# Designing a minibinder against a mycobacterial HicB family protein

The target was a HicB family protein from Mycobacteriaceae.

Target sequence: MVVGALADHRAMTDTEPQWTYRAQWSPEYREYFGLCLEFPTLCARAFTAHEAVERAQRLVEQEVADRLAADMDLPQPLTDRRYSGSFMVRTSPILHAKLMVEAAEQRVSLNQWVVQKLAARPMVSFDDY

Starting binder sequence: SPIEEAIAALEELLPILQEEHAIWQKLADETGDPEVIETARQLKIAVRRTGALINALPFRNEQMQ

In silico complex, binder last:
Amino acid sequence: MVVGALADHRAMTDTEPQWTYRAQWSPEYREYFGLCLEFPTLCARAFTAHEAVERAQRLVEQEVADRLAADMDLPQPLTDRRYSGSFMVRTSPILHAKLMVEAAEQRVSLNQWVVQKLAARPMVSFDDY
Amino acid sequence: SPIEEAIAALEELLPILQEEHAIWQKLADETGDPEVIETARQLKIAVRRTGALINALPFRNEQMQ
């Protein structure tokens, strides 16, 4: 019977925010750090990436349960937020001038040039001339 | 290093919080007093969060290079 299994899965999905987890190897500590991006002070360590994420999940689950019991807010999942697409960037005067000259060379606006730089993969630069 | 000093301070704090939690948990078990139970619960949360932060600070220090 598929209906019962789907109902259970959907109920869990509908009531549980989808947090963003990462595992990152630390050469210095020779362990994986397990992270949740929405809860930056919660970090776990383990020798495998899989266990580091599992431990991070358990920390987050406990934290969420405690916040809900205390009637506290939860962060909105990063992947579930609505973004306007507008934000302010403050840079050094030197970088600002460099970007202006580059945009003029490419015959695009500063904004368009900055967007291209942010969206593109790194390229080899030949600053000979 | 300020980060290393912060880690050391948290590592000194953690056993103090753990002992305080144990004292209040025993009192909660003995009395059943709702206010004592809540205090024990808050101390358990503090222990968990402090332990997690001790792990998080080394990682953040590596990210800052």

All structures and binding effects described here were computed rather than measured.

1. With N55W and P58I, both in its second helix, the binder was predicted to bind the target much more strongly. Tryptophan kept the asparagine's packing against target C43 and R45 but lost its hydrogen bond to the C43 backbone. Proline 58 had touched only target Y29, whereas isoleucine also reached F33. Elsewhere, binder L53 gained a backbone-to-backbone hydrogen bond with target T41, and binder E62 settled against target S26. Replacing a proline can regularize a helix, and isoleucine suits aromatic neighbors, but this design alone could not separate the two mutations. It became the working design.

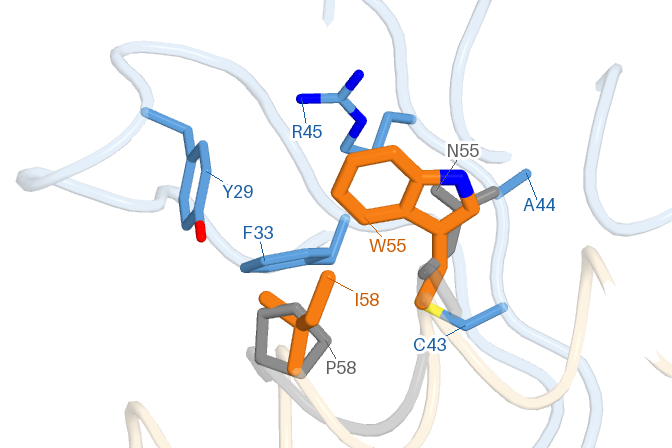
N55W and P58I beside target Y29, F33, C43 and R45, with old side chains in gray, new ones in orange and target residues in blue. In every panel, a dashed line is a polar contact in that particular model; the text goes by what most predictions agree on, which may be fewer bonds.

2. Under I45L, the modelled interface became weaker. Both side chains rested against target D66, and the only contact lost was the distant packing of binder E62 against target S26. The contacts did not explain the preference for isoleucine, and the mutation was dropped.

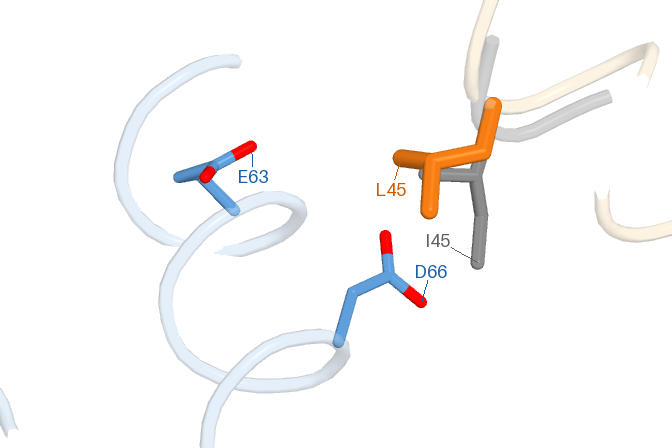
I45L beside target E63 and D66.

3. Predicted affinity for the R49K variant fell sharply. Binder R49 had formed a salt bridge with target E63, and the lysine variant could not be placed reliably on the target. Since lysine is also positive, charge alone was apparently not enough. Arginine's longer reach and its ability to donate several hydrogen bonds may have mattered, and R49 stayed.

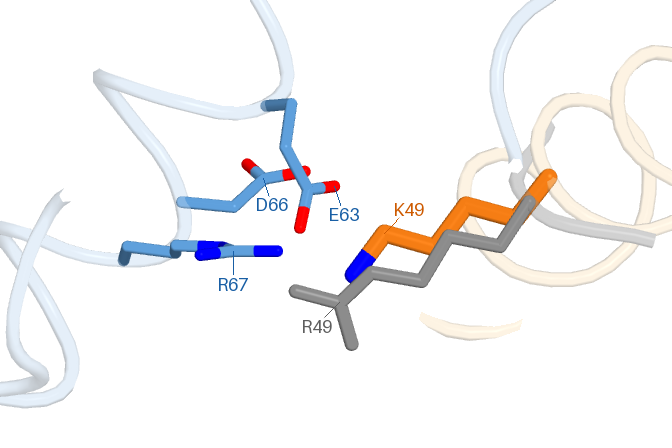
R49K near target E63, D66 and R67.

4. Carrying R48N, L53M and E62Q, the binder was expected to bind far less strongly. In the working design, R48 lay against target L59 and Q62 and formed salt bridges with E63 and D66. Binder L53 met target T41, and binder E62 hydrogen-bonded to target S26. No dependable bound arrangement emerged for the variant. A short, neutral asparagine could not replace those salt bridges, which made R48N a plausible cause, though any of the three could have contributed. None was kept.

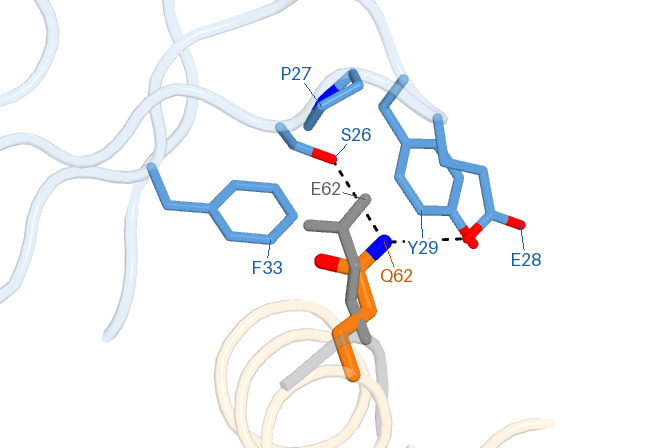
E62Q beside target S26, P27, E28, Y29 and F33.

5. Under R41Y, A52L and E62K, the computed interface became much weaker. Binder R41 had only grazed target D66, while A52 nestled against target L42 and L59. Lysine at binder position 62 might have been expected to suit nearby target E28 better than glutamate did, but the variant's placement was too uncertain to show any new contacts. Leucine may have crowded the alanine's spot, though its effect was not isolated. The working design stood.

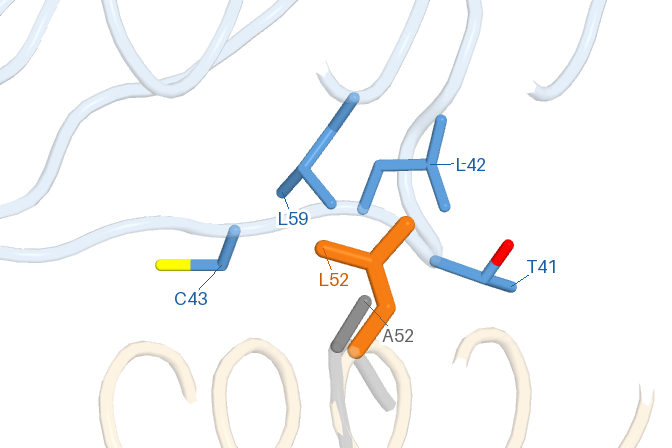
A52L among target T41, L42, C43 and L59, with the variant overlaid on the earlier design's pose.

6. Predicted affinity dropped steeply for the variant with R41Y, A52V and I58A. There was no trustworthy complex to inspect, so only the old contacts offered clues. Valine added a branched side chain, less comfortable in a helix, where alanine had met target L42 and L59. Alanine at binder position 58 removed most of the side chain that had covered target Y29 and F33. Either could have hurt, as could the tyrosine, and all three were discarded.

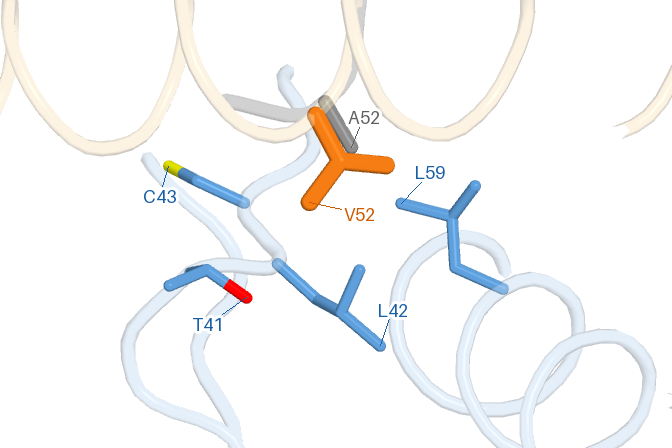
A52V among target T41, L42, C43 and L59, with the variant superimposed on the earlier design's pose.

7. Mutated with I45M, A52L and L53I, the binder was predicted to hold the target much less strongly. The original residues had touched target D66, the L42 and L59 pair, and T41, respectively, and where their replacements sat remained unresolved. This design shared an enlarged residue 52 with the previous two, which suggested limited room there, although each carried other mutations. The working design was unchanged.

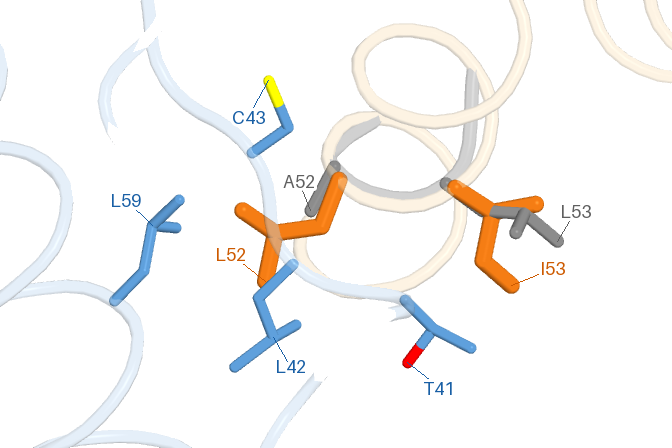
A52L and L53I near target T41, L42, C43 and L59, with the variant placed in the earlier design's pose.

8. Under R48Y alone, the predicted interface became far weaker. Arginine had offered a flexible stem to target L59 and Q62 and a positive tip to target E63 and D66. Tyrosine can pack, but its rigid ring brings no positive charge, and the variant found no convincing position on the target. This acidic stretch of target helix seemed to need the arginine, which was retained.

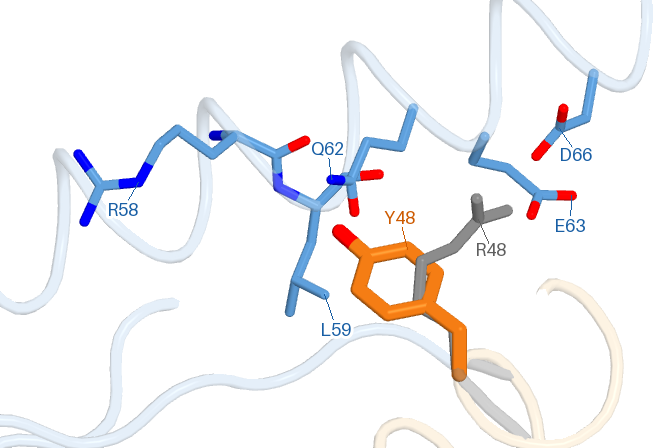
R48Y beside target L59, Q62, E63 and D66, with the variant laid over the earlier design's pose.

9. Predicted affinity for the W55N variant went up. The restored asparagine still packed against target C43 and R45 and recovered its hydrogen bond to the C43 backbone, which was probably worth more than tryptophan's bulk. This became the working design. It differed from the starting binder only by P58I, so the gain in design 1 could now be credited to that mutation.

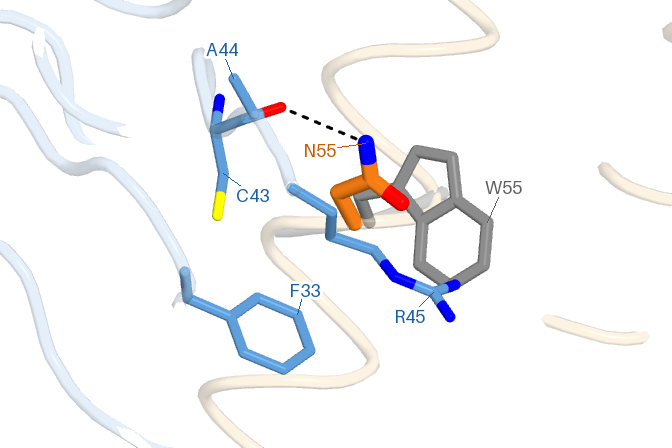
W55N beside target F33, C43, A44 and R45.

10. With N55D, the binder was expected to bind less strongly. Aspartate kept the packing and added a salt bridge with target R45, while binder Q63 gained a hydrogen bond to target Q24. However, the bond to the target's C43 backbone disappeared, as it had with tryptophan. Asparagine's amide can donate a hydrogen bond and a charged aspartate cannot, a difference that apparently outweighed the new contacts. N55 stayed.

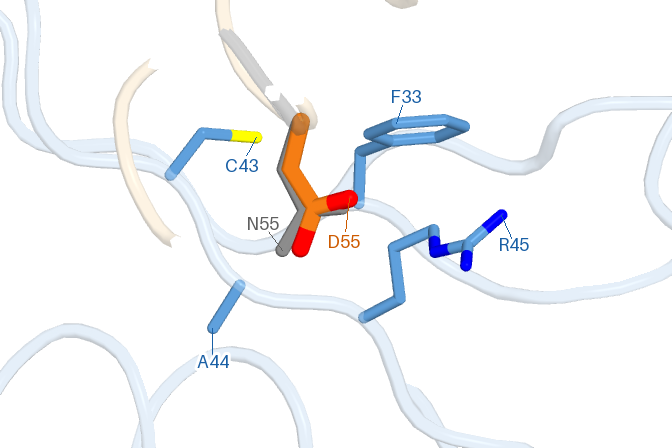
N55D beside target F33, C43, A44 and R45.

11. Under A52Y, A56I and I58D, the modelled interface weakened greatly. Binder Y52 spread across target T41, L42, C43 and L59 and hydrogen-bonded to E63, while binder I56 reached target C43 as well as T41. Binder D58 stayed against target Y29 and F33, adding a hydrogen bond to Y29 and a salt bridge with R45. Despite these additions, the backbone bond between binder L53 and target T41 was lost. The larger residues may have pushed the helix off that loop, and a charge against aromatic rings may have been costly to strip of water. The set was rejected.

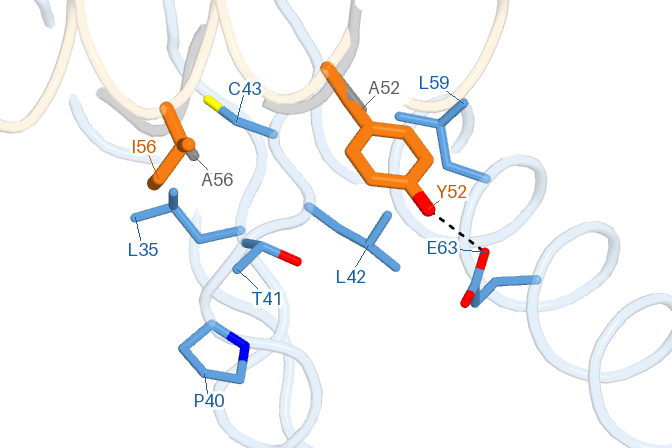
A52Y and A56I among target T41, L42, C43, L59 and E63.

12. Predicted affinity for the variant with I45H and R48K went down a long way. Histidine only brushed target Q62 and D66. Lysine hardly reached target L59 and lost the arginine's contact with Q62 and its salt bridge with D66. Binder R49 picked up a bridge to target D66, but binder L53 lost its backbone bond to target T41. A looser hold on the target helix was the likely problem, and neither mutation was carried forward.

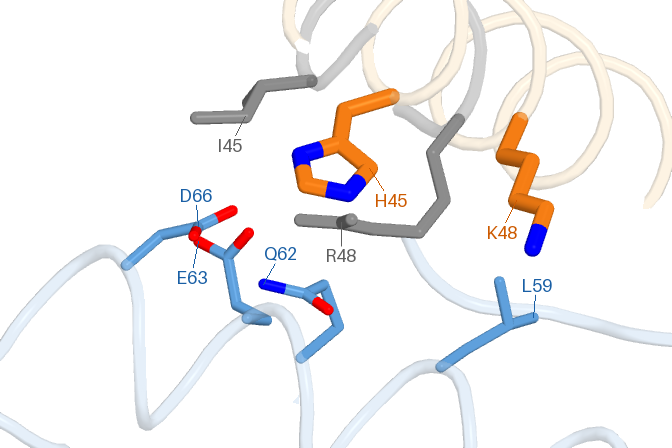
R48K and I45H facing target L59, Q62, E63 and D66.

13. With E35D, the binder was predicted to bind about as strongly as before. This position lay in the second helix but made no lasting contact with the target as either acid, so shortening it probably mattered little. The working design kept E35.

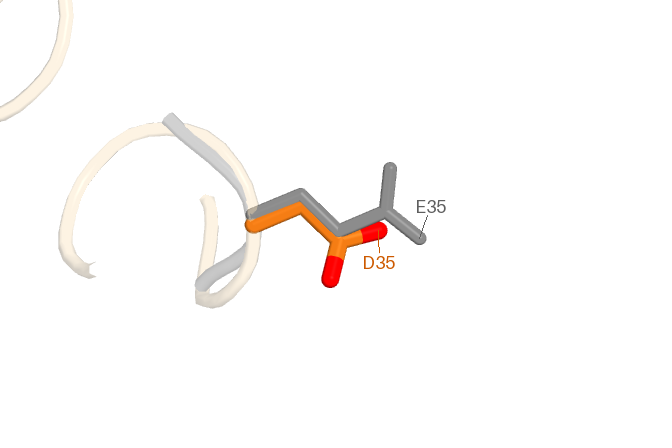
E35D, with no target residue close enough to be drawn.

14. Under I45N and A52I, the computed interface became much weaker. Asparagine gave up the contact with target D66, while isoleucine at 52 touched the same target leucines as alanine had, L42 and L59. Binder R48, though unchanged, lost its hold on target L59, Q62 and D66. Extra bulk a turn to one side of it, or lost support a turn to the other, may have displaced the arginine. Both mutations were dropped.

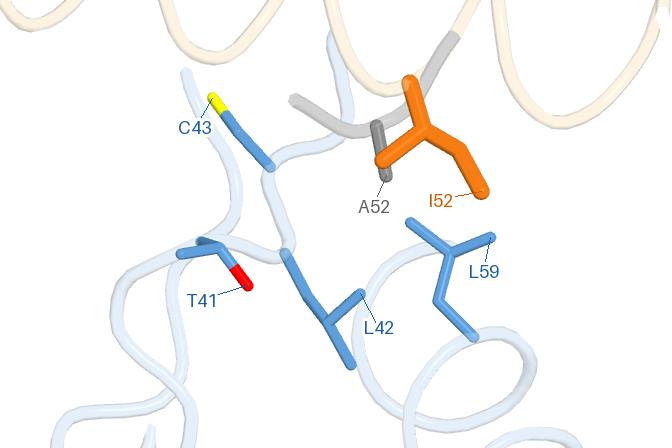
A52I among target T41, L42, C43 and L59.

15. Predicted affinity rose for the variant with A8K, I58L and M64Q. Binder position 8, in the first helix, and position 64, near the end of the second, had no persistent target contact before or after. Leucine at 58 lay against target Y29 and F33, just as isoleucine had, so the contacts did not account for the gain. Leucine generally favors helices more than isoleucine does, and the polar replacements may have suited exposed positions, but no mutation could be singled out. All three entered the working design.

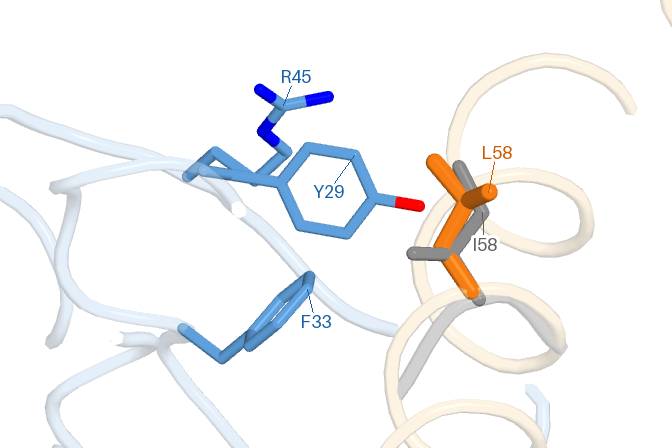
I58L beside target Y29, F33 and R45.

16. Given R41K, A52S and E62S, the binder was expected to bind less strongly. Lysine at 41 skimmed target D66 much as arginine had. Serine at 52 hydrogen-bonded to the backbone of target T41 and C43 and still touched L42, but no longer L59, and binder L53 lost its backbone bond to T41. Serine at 62 rested against target E28 and Y29 without the glutamate's hydrogen bonds to S26 and the E28 backbone. The new contacts seemingly did not repay the lost ones, and the working design stood.

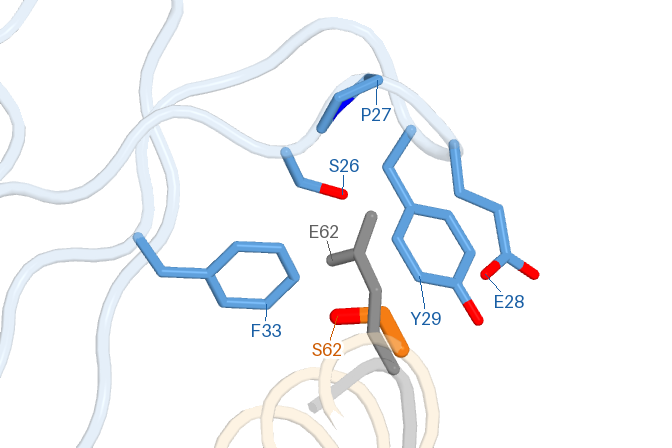
E62S beside target S26, P27, E28, Y29 and F33.

17. Under E62H, the predicted interface became weaker. Histidine removed a negative charge near target E28 and hydrogen-bonded to that residue, and binder R41 gained a salt bridge with target D66. Yet the glutamate's hydrogen bond and packing with target S26 were gone, along with its bond to the E28 backbone. Those interactions appeared to be worth the nearby repulsion, and E62 was kept.

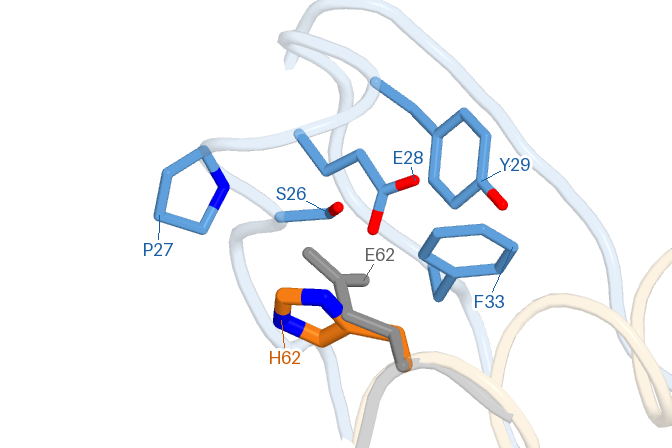
E62H beside target S26, P27, E28, Y29 and F33.

The best overall was design 15, which differed from the starting binder by A8K, P58L and M64Q. It was predicted to bind far more strongly than the start, and its interface was modelled with confidence.

Final binder sequence: SPIEEAIKALEELLPILQEEHAIWQKLADETGDPEVIETARQLKIAVRRTGALINALLFRNEQQQ

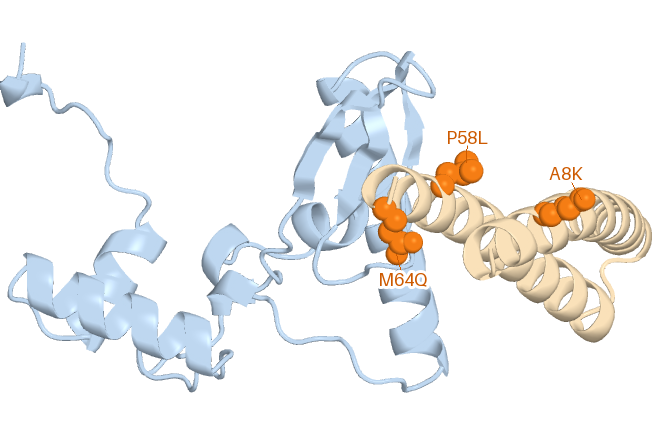
The final complex, with the target in pale blue, the binder in pale orange and the side chains that differ from the start as orange spheres.

The predictions favored a binder whose second helix carried the interface, beginning with arginines at 48 and 49 facing the target's acidic E63 and D66. Tyrosine at 48 or even lysine at 49 was enough for a large predicted loss. Beside them, isoleucine at 45 did better than leucine against target D66.

In the middle of the interface, they favored a close approach to the target loop from T41 to C43. That meant alanines at binder positions 52 and 56, a backbone hydrogen bond from L53, and asparagine at 55, rather than tryptophan or aspartate, to bond with the target's C43 backbone. Every design that enlarged A52 fared worse, although always alongside other mutations.

Toward the binder's end, the predictions favored leucine or isoleucine at 58 against target Y29 and F33, and replacing the proline there gave the clearest gain. Binder F59 lay against target Q24, F33 and L35 but was never varied, and glutamate at 62 was preferred, probably for its hydrogen bonds around target S26. The changes to avoid were those that traded these interactions for extra bulk or a tempting charge pair, since several designs gained contacts and still lost predicted affinity.